Substitutions in a minibinder against a Nocardioidaceae histidine phosphatase family protein

The surface covered by the binder is a patch of helices and loops on a histidine phosphatase family protein from Nocardioidaceae. It mixes leucine, proline and aromatic side chains with glutamines and acidic residues. The binder is 86 residues long. Every structure and binding outcome here is predicted by a computer model, and none is measured.

Target sequence: MTLFLVRHGRPLVDPTRPAAEWELDPTAYDDVWALRVSGRLPELAAWFCSPEPKATQTAQLLTDAGVGILDELREQERDTGWHADFEDCVRRAFADPDTAAAPGWEPIAATRDRLLPAVRRVLDVHGDQDVVLVGHGTAWTLLVAELTGRPPDLARWAEMAMPDVLVVP

Starting binder sequence: MLSINELVKKGYIKTPEGRKKLEENPEVRRKAYISVMMVELMMRMRKFLSDEEFEKFYEKFKDKYEEAVEFLSKLGGLSKEDFRLD

Here is the predicted structure of the unmutated complex.
Amino acid sequence: MTLFLVRHGRPLVDPTRPAAEWELDPTAYDDVWALRVSGRLPELAAWFCSPEPKATQTAQLLTDAGVGILDELREQERDTGWHADFEDCVRRAFADPDTAAAPGWEPIAATRDRLLPAVRRVLDVHGDQDVVLVGHGTAWTLLVAELTGRPPDLARWAEMAMPDVLVVP
Amino acid sequence: MLSINELVKKGYIKTPEGRKKLEENPEVRRKAYISVMMVELMMRMRKFLSDEEFEKFYEKFKDKYEEAVEFLSKLGGLSKEDFRLD
């Protein structure tokens, strides 16, 4: 059993809506399909995704299998405001998990507390299958760190593409 | 989420020939799903945006939208009038 964590494809930025409501950019549809046919994902797996439209639409293109939607897989909650120091905010969030790194952000500990039990339940139920989760960069960086017992890999976080795949053996 | 059965249920595929092409051809299935996603995005944006905002959105994606409509019309046995945005 292997866990595959997929970051959604590039979203269509819509300034009239919160980022959590953004949809997959039509110019990114082919990039997501390229991932599907790349051989990087398992042919047979249990599939789940974040409820955010960019993630559900990414999952739509990646598989014909049924996909469970889990609210717990949503990204670290953030306000929609511009942060010139966004990368530093993310680094501070991981360095001090119990404190909001910026106004309107949830602490990373809150993200962990909803994300980790839900993923462990999925892995327990599907222990004899490969599992694919479609979601978000910060959530996946946190999840890998928690499951492996290693520090969060912020270099990988900064380099993560849209879409991208992290593999947890 | 979309499937061949869901495309038929939603009315995108009205002919047995279109359904058979979807079942037999992964590239046709890819284009069909992409085309439906583009069409449904355009319909949602028409609903939620002002006329002025929608015109800008439409101009940005009209080539992809028109390609999607053309593909689905031929595949599903539909006409372009089935995809009206007014």

The binder's helix 3 lies across the target's P26, Y29, W33 and L61, with salt bridges to the target's E23, D30 and D64. Helix 4 meets the target's L12, P26 and T27, and the binder's N-terminal loop sits by target Q60. Each variant is built on and compared with the template, meaning the best design so far.

1. The first variant combines M1L, M38Y, M45W and F61I, and predicted binding worsens sharply. The binder's L1, Y38 and W45 add contacts, reaching the target's I69, Y29, and L12 and D14, respectively. On helix 4, however, the smaller I61 keeps target P26 but loses target L12. The salt bridge from binder R29 to target D64 also goes, as does the contact of binder I34 with target Y29. These losses may outweigh the gains, though no single substitution can be blamed.

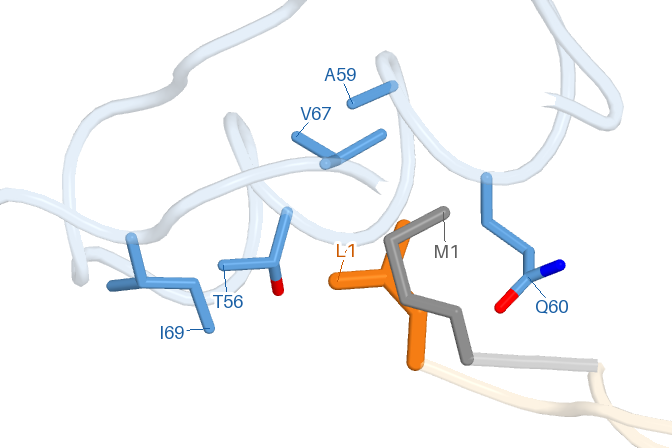
M1L beside target T56, A59, Q60, V67 and I69, with the old side chain in gray, the new one in orange and the target's residues in blue. Each close-up shows one of several predicted models, with close polar atoms joined by dashes; the description keeps to bonds found in a majority of the models.

2. In the presence of Y33R, M37R, L41A and M43A, all on helix 3, predicted binding appears greatly diminished. The model cannot place this variant reliably, so only the old contacts guide us. Binder M37 lies against target Y29, Q57 and L61, and binder L41 against target L12 and P26, while the other two positions touch little or nothing. Putting a charge in one largely nonpolar site and shortening the side chain in another could each be costly.

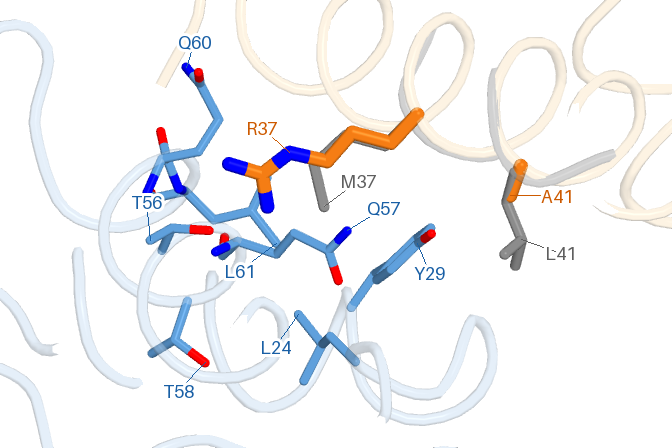
M37R and L41A, overlaid on the template's pose, with target L24, Y29, Q57, Q60 and L61.

3. Computationally, the binder carrying M43K binds comparably to the template. Although this position is on helix 3, neither methionine nor lysine makes a lasting contact with the target, which probably explains why the new charge is tolerated. The substitution is not carried forward.

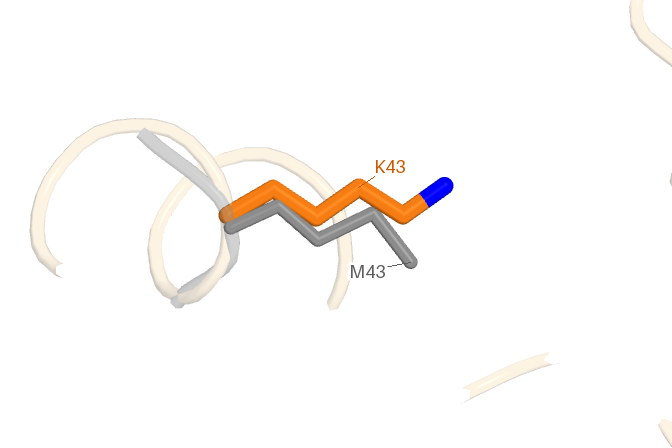
M43K, with no target residue near enough to be drawn.

4. For binding to the target, K64L is predicted to be strongly detrimental. The lysine, on helix 4, rests against target P26 and T27, and the leucine variant has no dependable bound arrangement. Lysine offers a flexible hydrocarbon stem with a charged tip that can stay in water, a combination that branched, nonpolar leucine may be unable to replace here.

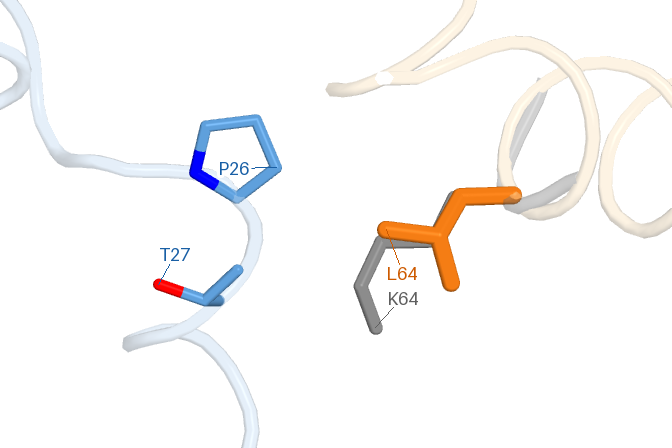
K64L, overlaid on the template's pose, with target P26 and T27.

5. The predicted effect of M37G on binding, judged against the template, is a large reduction. Glycine removes the side chain that spans target Y29, Q57 and L61, and the binder's placement becomes uncertain. This single substitution shows that position 37 matters in the model. Lost packing is a likely cause, and glycine's flexibility may also weaken helix 3.

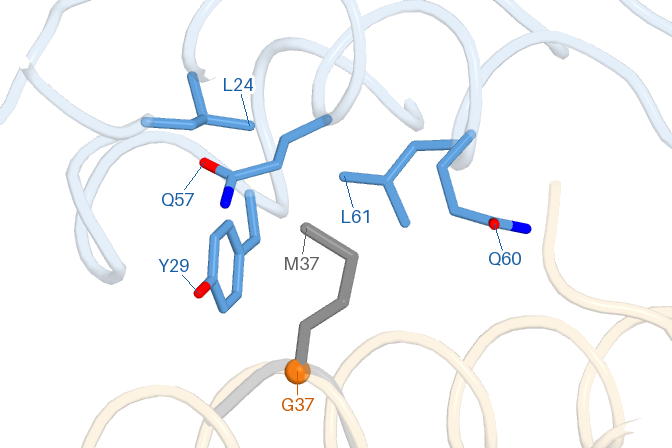
M37G, overlaid on the template's pose, with target L24, Y29, Q57, Q60 and L61.

6. Modelled binding under K64Y is severely impaired. An aromatic ring replaces the lysine beside target P26 and T27, and no trustworthy complex emerges. Tyrosine often stacks well on proline, but it fares poorly here, as leucine does. Both remove a positive charge near an acidic stretch of the target, so charge or flexibility may be what counts.

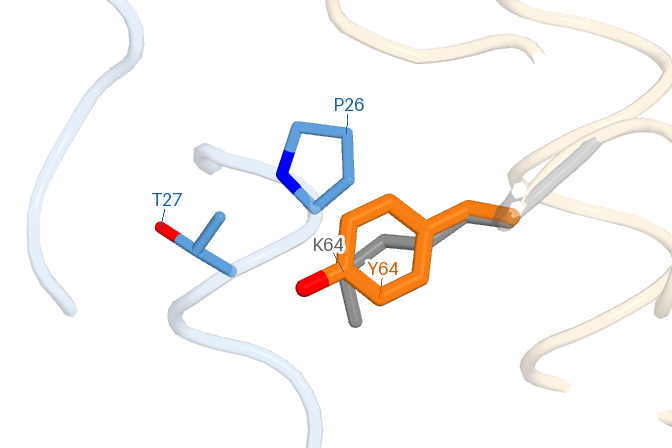
K64Y, overlaid on the template's pose, with target P26 and T27.

7. Next come M37L, L41K, M45H and F61L, and computed binding worsens greatly. The new contacts cannot be read with confidence. Lysine brings a charge to the place where binder L41 covers target L12 and P26, while leucine has less reach than either M37 or F61 in the template. Binder M45 only grazes the target, making it a less obvious suspect, but the four effects cannot be separated.

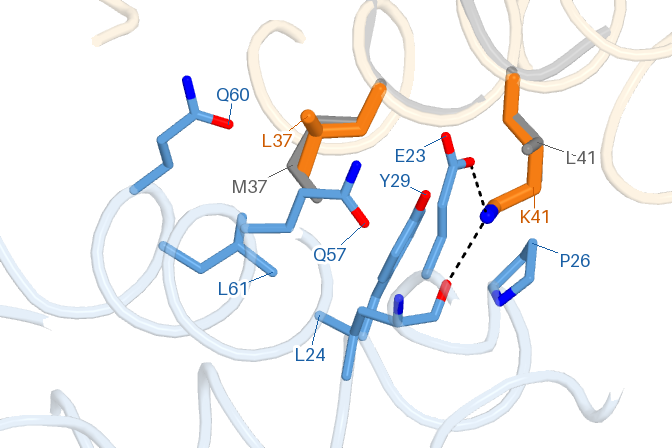
M37L and L41K with target E23, P26, Y29, Q57 and L61.

8. With M38I present, predicted binding appears enhanced. This helix 3 position trades a contact with target P26 for one with target Y29, and binder K64 loses touch with target T27. Isoleucine is compact and less flexible than methionine, so it may settle against the tyrosine ring with less loss of freedom. M38I is carried forward in the new template.

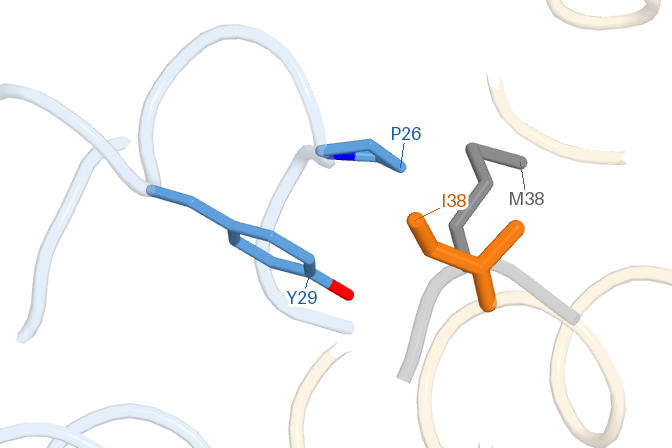
M38I with target P26 and Y29.

9. In the computation, the binder carrying M1R, L2E, R44E and F61I binds far less favorably than the template. In that template, binder M1 lies against target T56, A59, Q60 and V67, and binder L2 against target Q60; both now become charged. R44E turns a salt bridge with target E23 into a likely repulsion, and F61I removes the ring covering target L12 and P26. Any of these could contribute, and the model offers no reliable complex to inspect.

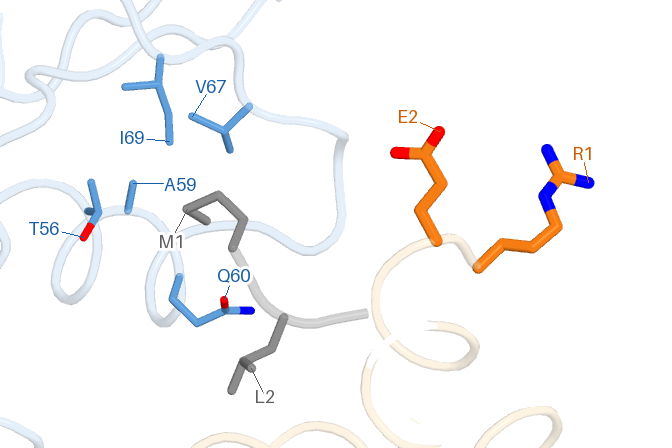
M1R and L2E, overlaid on the template's pose, with target T56, A59, Q60, V67 and I69.

10. For predicted binding, the set M1L, R30P, I38K and R44M is highly detrimental. The binder no longer has a well-defined position on the target. Proline removes the arginine that leans on target W33 and, lacking a backbone NH, may distort helix 3. I38K puts a charge where isoleucine meets target Y29, and R44M gives up the salt bridge to target E23. Whatever the milder M1L does is hidden among these changes.

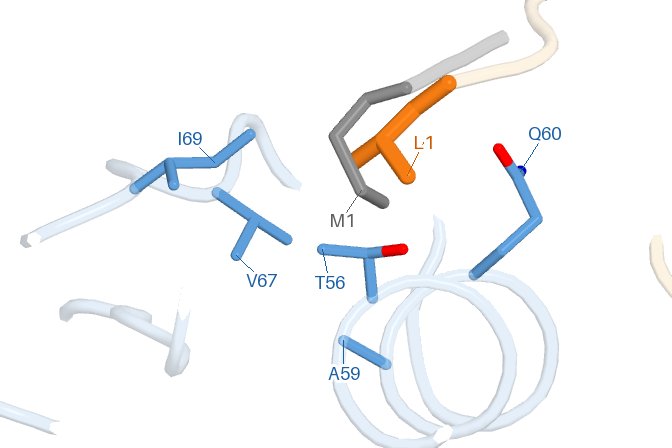
M1L with target T56, A59, Q60, V67 and I69.

11. The effect of K64Y, now judged against the template containing I38, is a large reduction in predicted binding. Again the model cannot settle on a complex. Binder K64 only brushes target P26 in this template, so direct contacts do not explain the size of the loss.

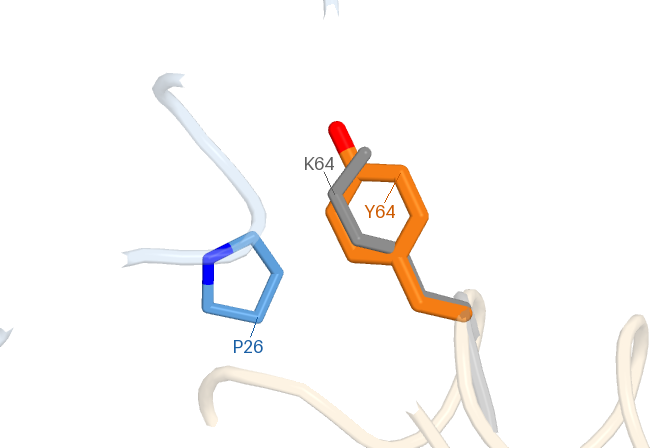
K64Y, overlaid on the template's pose, with target P26.

12. Binding under L2I is predicted to be impaired. Like leucine, isoleucine in this loop touches target Q60 and hydrogen-bonds to it through the backbone. Binder Y33 and K64 even gain packing against target Q60 and P26, respectively. The contacts do not account for the decline, a reminder that additional touching need not mean a better design.

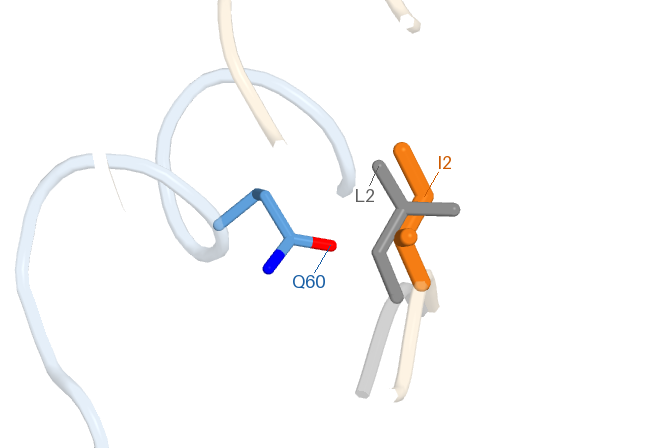
L2I with target Q60.

13. Here the substitutions are Y12F, Y33R, R44S and F61H, and modelled binding worsens steeply. No clear bound arrangement results. In the template, binder Y12 has no stable target contact and binder Y33 only skims target Q60. The other two changes are easier to interpret, though neither is isolated: serine cannot replace the salt bridge to target E23, and histidine offers a smaller, more polar ring to target L12 and P26.

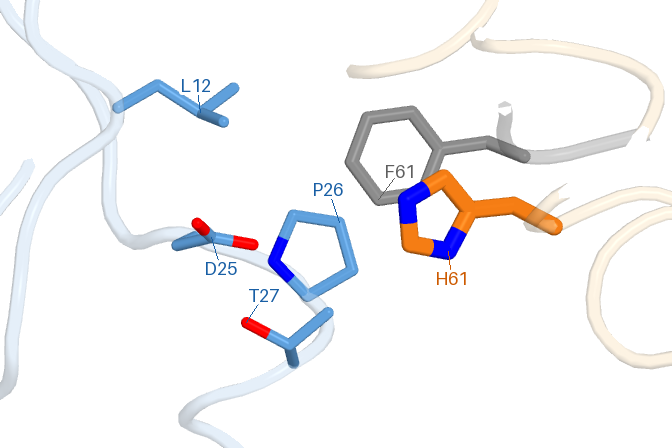
F61H with target L12, D25, P26 and T27.

14. In the presence of I4M, N25D, I34F and M45K, computed binding appears enhanced. On helix 3, F34 keeps isoleucine's contacts with target Y29 and L61 and extends to target D30 and W33. Binder K45 forms a salt bridge with target E23, which methionine scarcely reaches. Binder positions 4 and 25 make no steady target contact before or after. Elsewhere, binder R30 regains a salt bridge to target D30, and binder Y33 meets target W33 and hydrogen-bonds to target D64, while binder M1 loses much of its packing. The broader ring and the added charge pair are plausible causes, but neither is tested alone. All four substitutions enter the template.

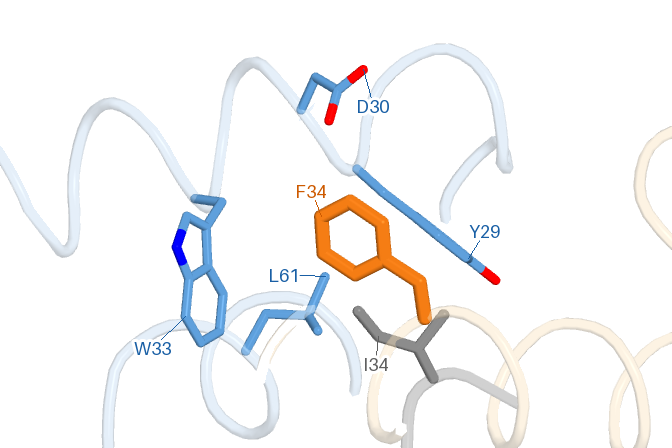
I34F with target Y29, D30, W33 and L61.

15. Computationally, the binder carrying F34R binds less favorably than the template. Arginine keeps the contact with target Y29 and forms a salt bridge with target D30, but gives up target W33 and L61. Binder Y33 also loses its hold on target W33 and D64, although the binder's N-terminal loop recovers some contacts. A charge pair seems a poor exchange for the ring's nonpolar packing, and F34 stays.

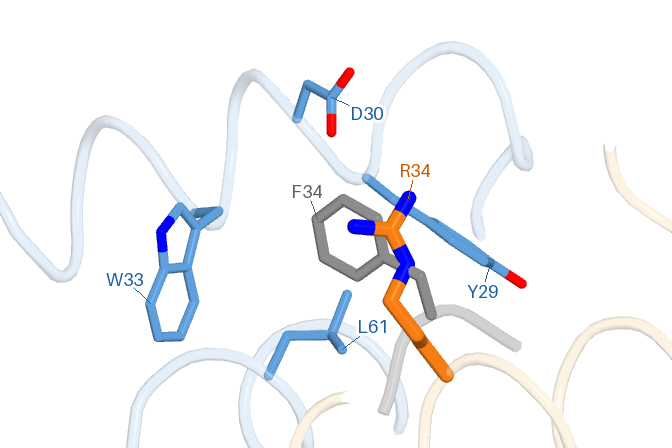
F34R with target Y29, D30, W33 and L61.

The best design overall is variant 14, which carries I4M, N25D, I34F, M38I and M45K. It is predicted to bind far better than the starting design, and its interface is modelled with confidence.

Final binder sequence: MLSMNELVKKGYIKTPEGRKKLEEDPEVRRKAYFSVMIVELMMRKRKFLSDEEFEKFYEKFKDKYEEAVEFLSKLGGLSKEDFRLD

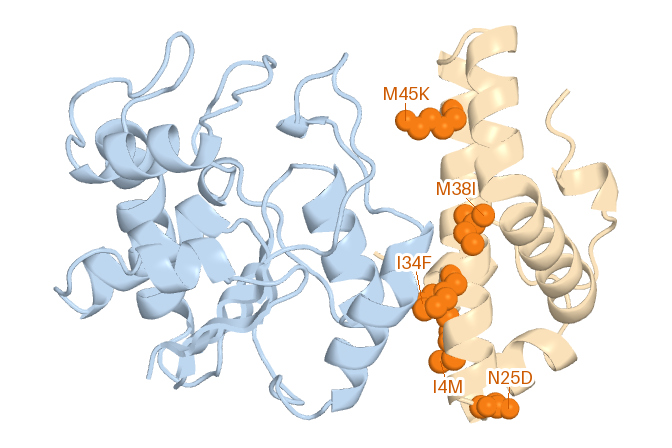
The whole final complex, with the target in pale blue, the binder in pale orange and the side chains that differ from the start as orange spheres.

The predictions favor a binder whose helix 3 presents a well-fitted nonpolar face. That means an aromatic ring at position 34 for target Y29, W33 and L61, methionine at 37 for target Y29, Q57 and L61, and isoleucine at 38 for target Y29. Binder L41, together with F57 and F61 on helix 4, covers the patch formed by target L12 and P26. Around this core, the favored design meets the target's acids with complementary partners: binder R30 for target D30, binder R44 and K45 for target E23, and a hydrogen bond from binder Y33 for target D64. The predictions also favor keeping the binder's L2 and K64, modest as their contacts look.

The clearest things to avoid in the binder are glycine at 37, leucine or tyrosine at 64 and, less severely, arginine at 34 or isoleucine at 2. Charges at 37, 38 or 41, a smaller side chain at 61, proline in helix 3 and loss of R44 also look unfavorable in the model, although that evidence comes only from variants with several substitutions.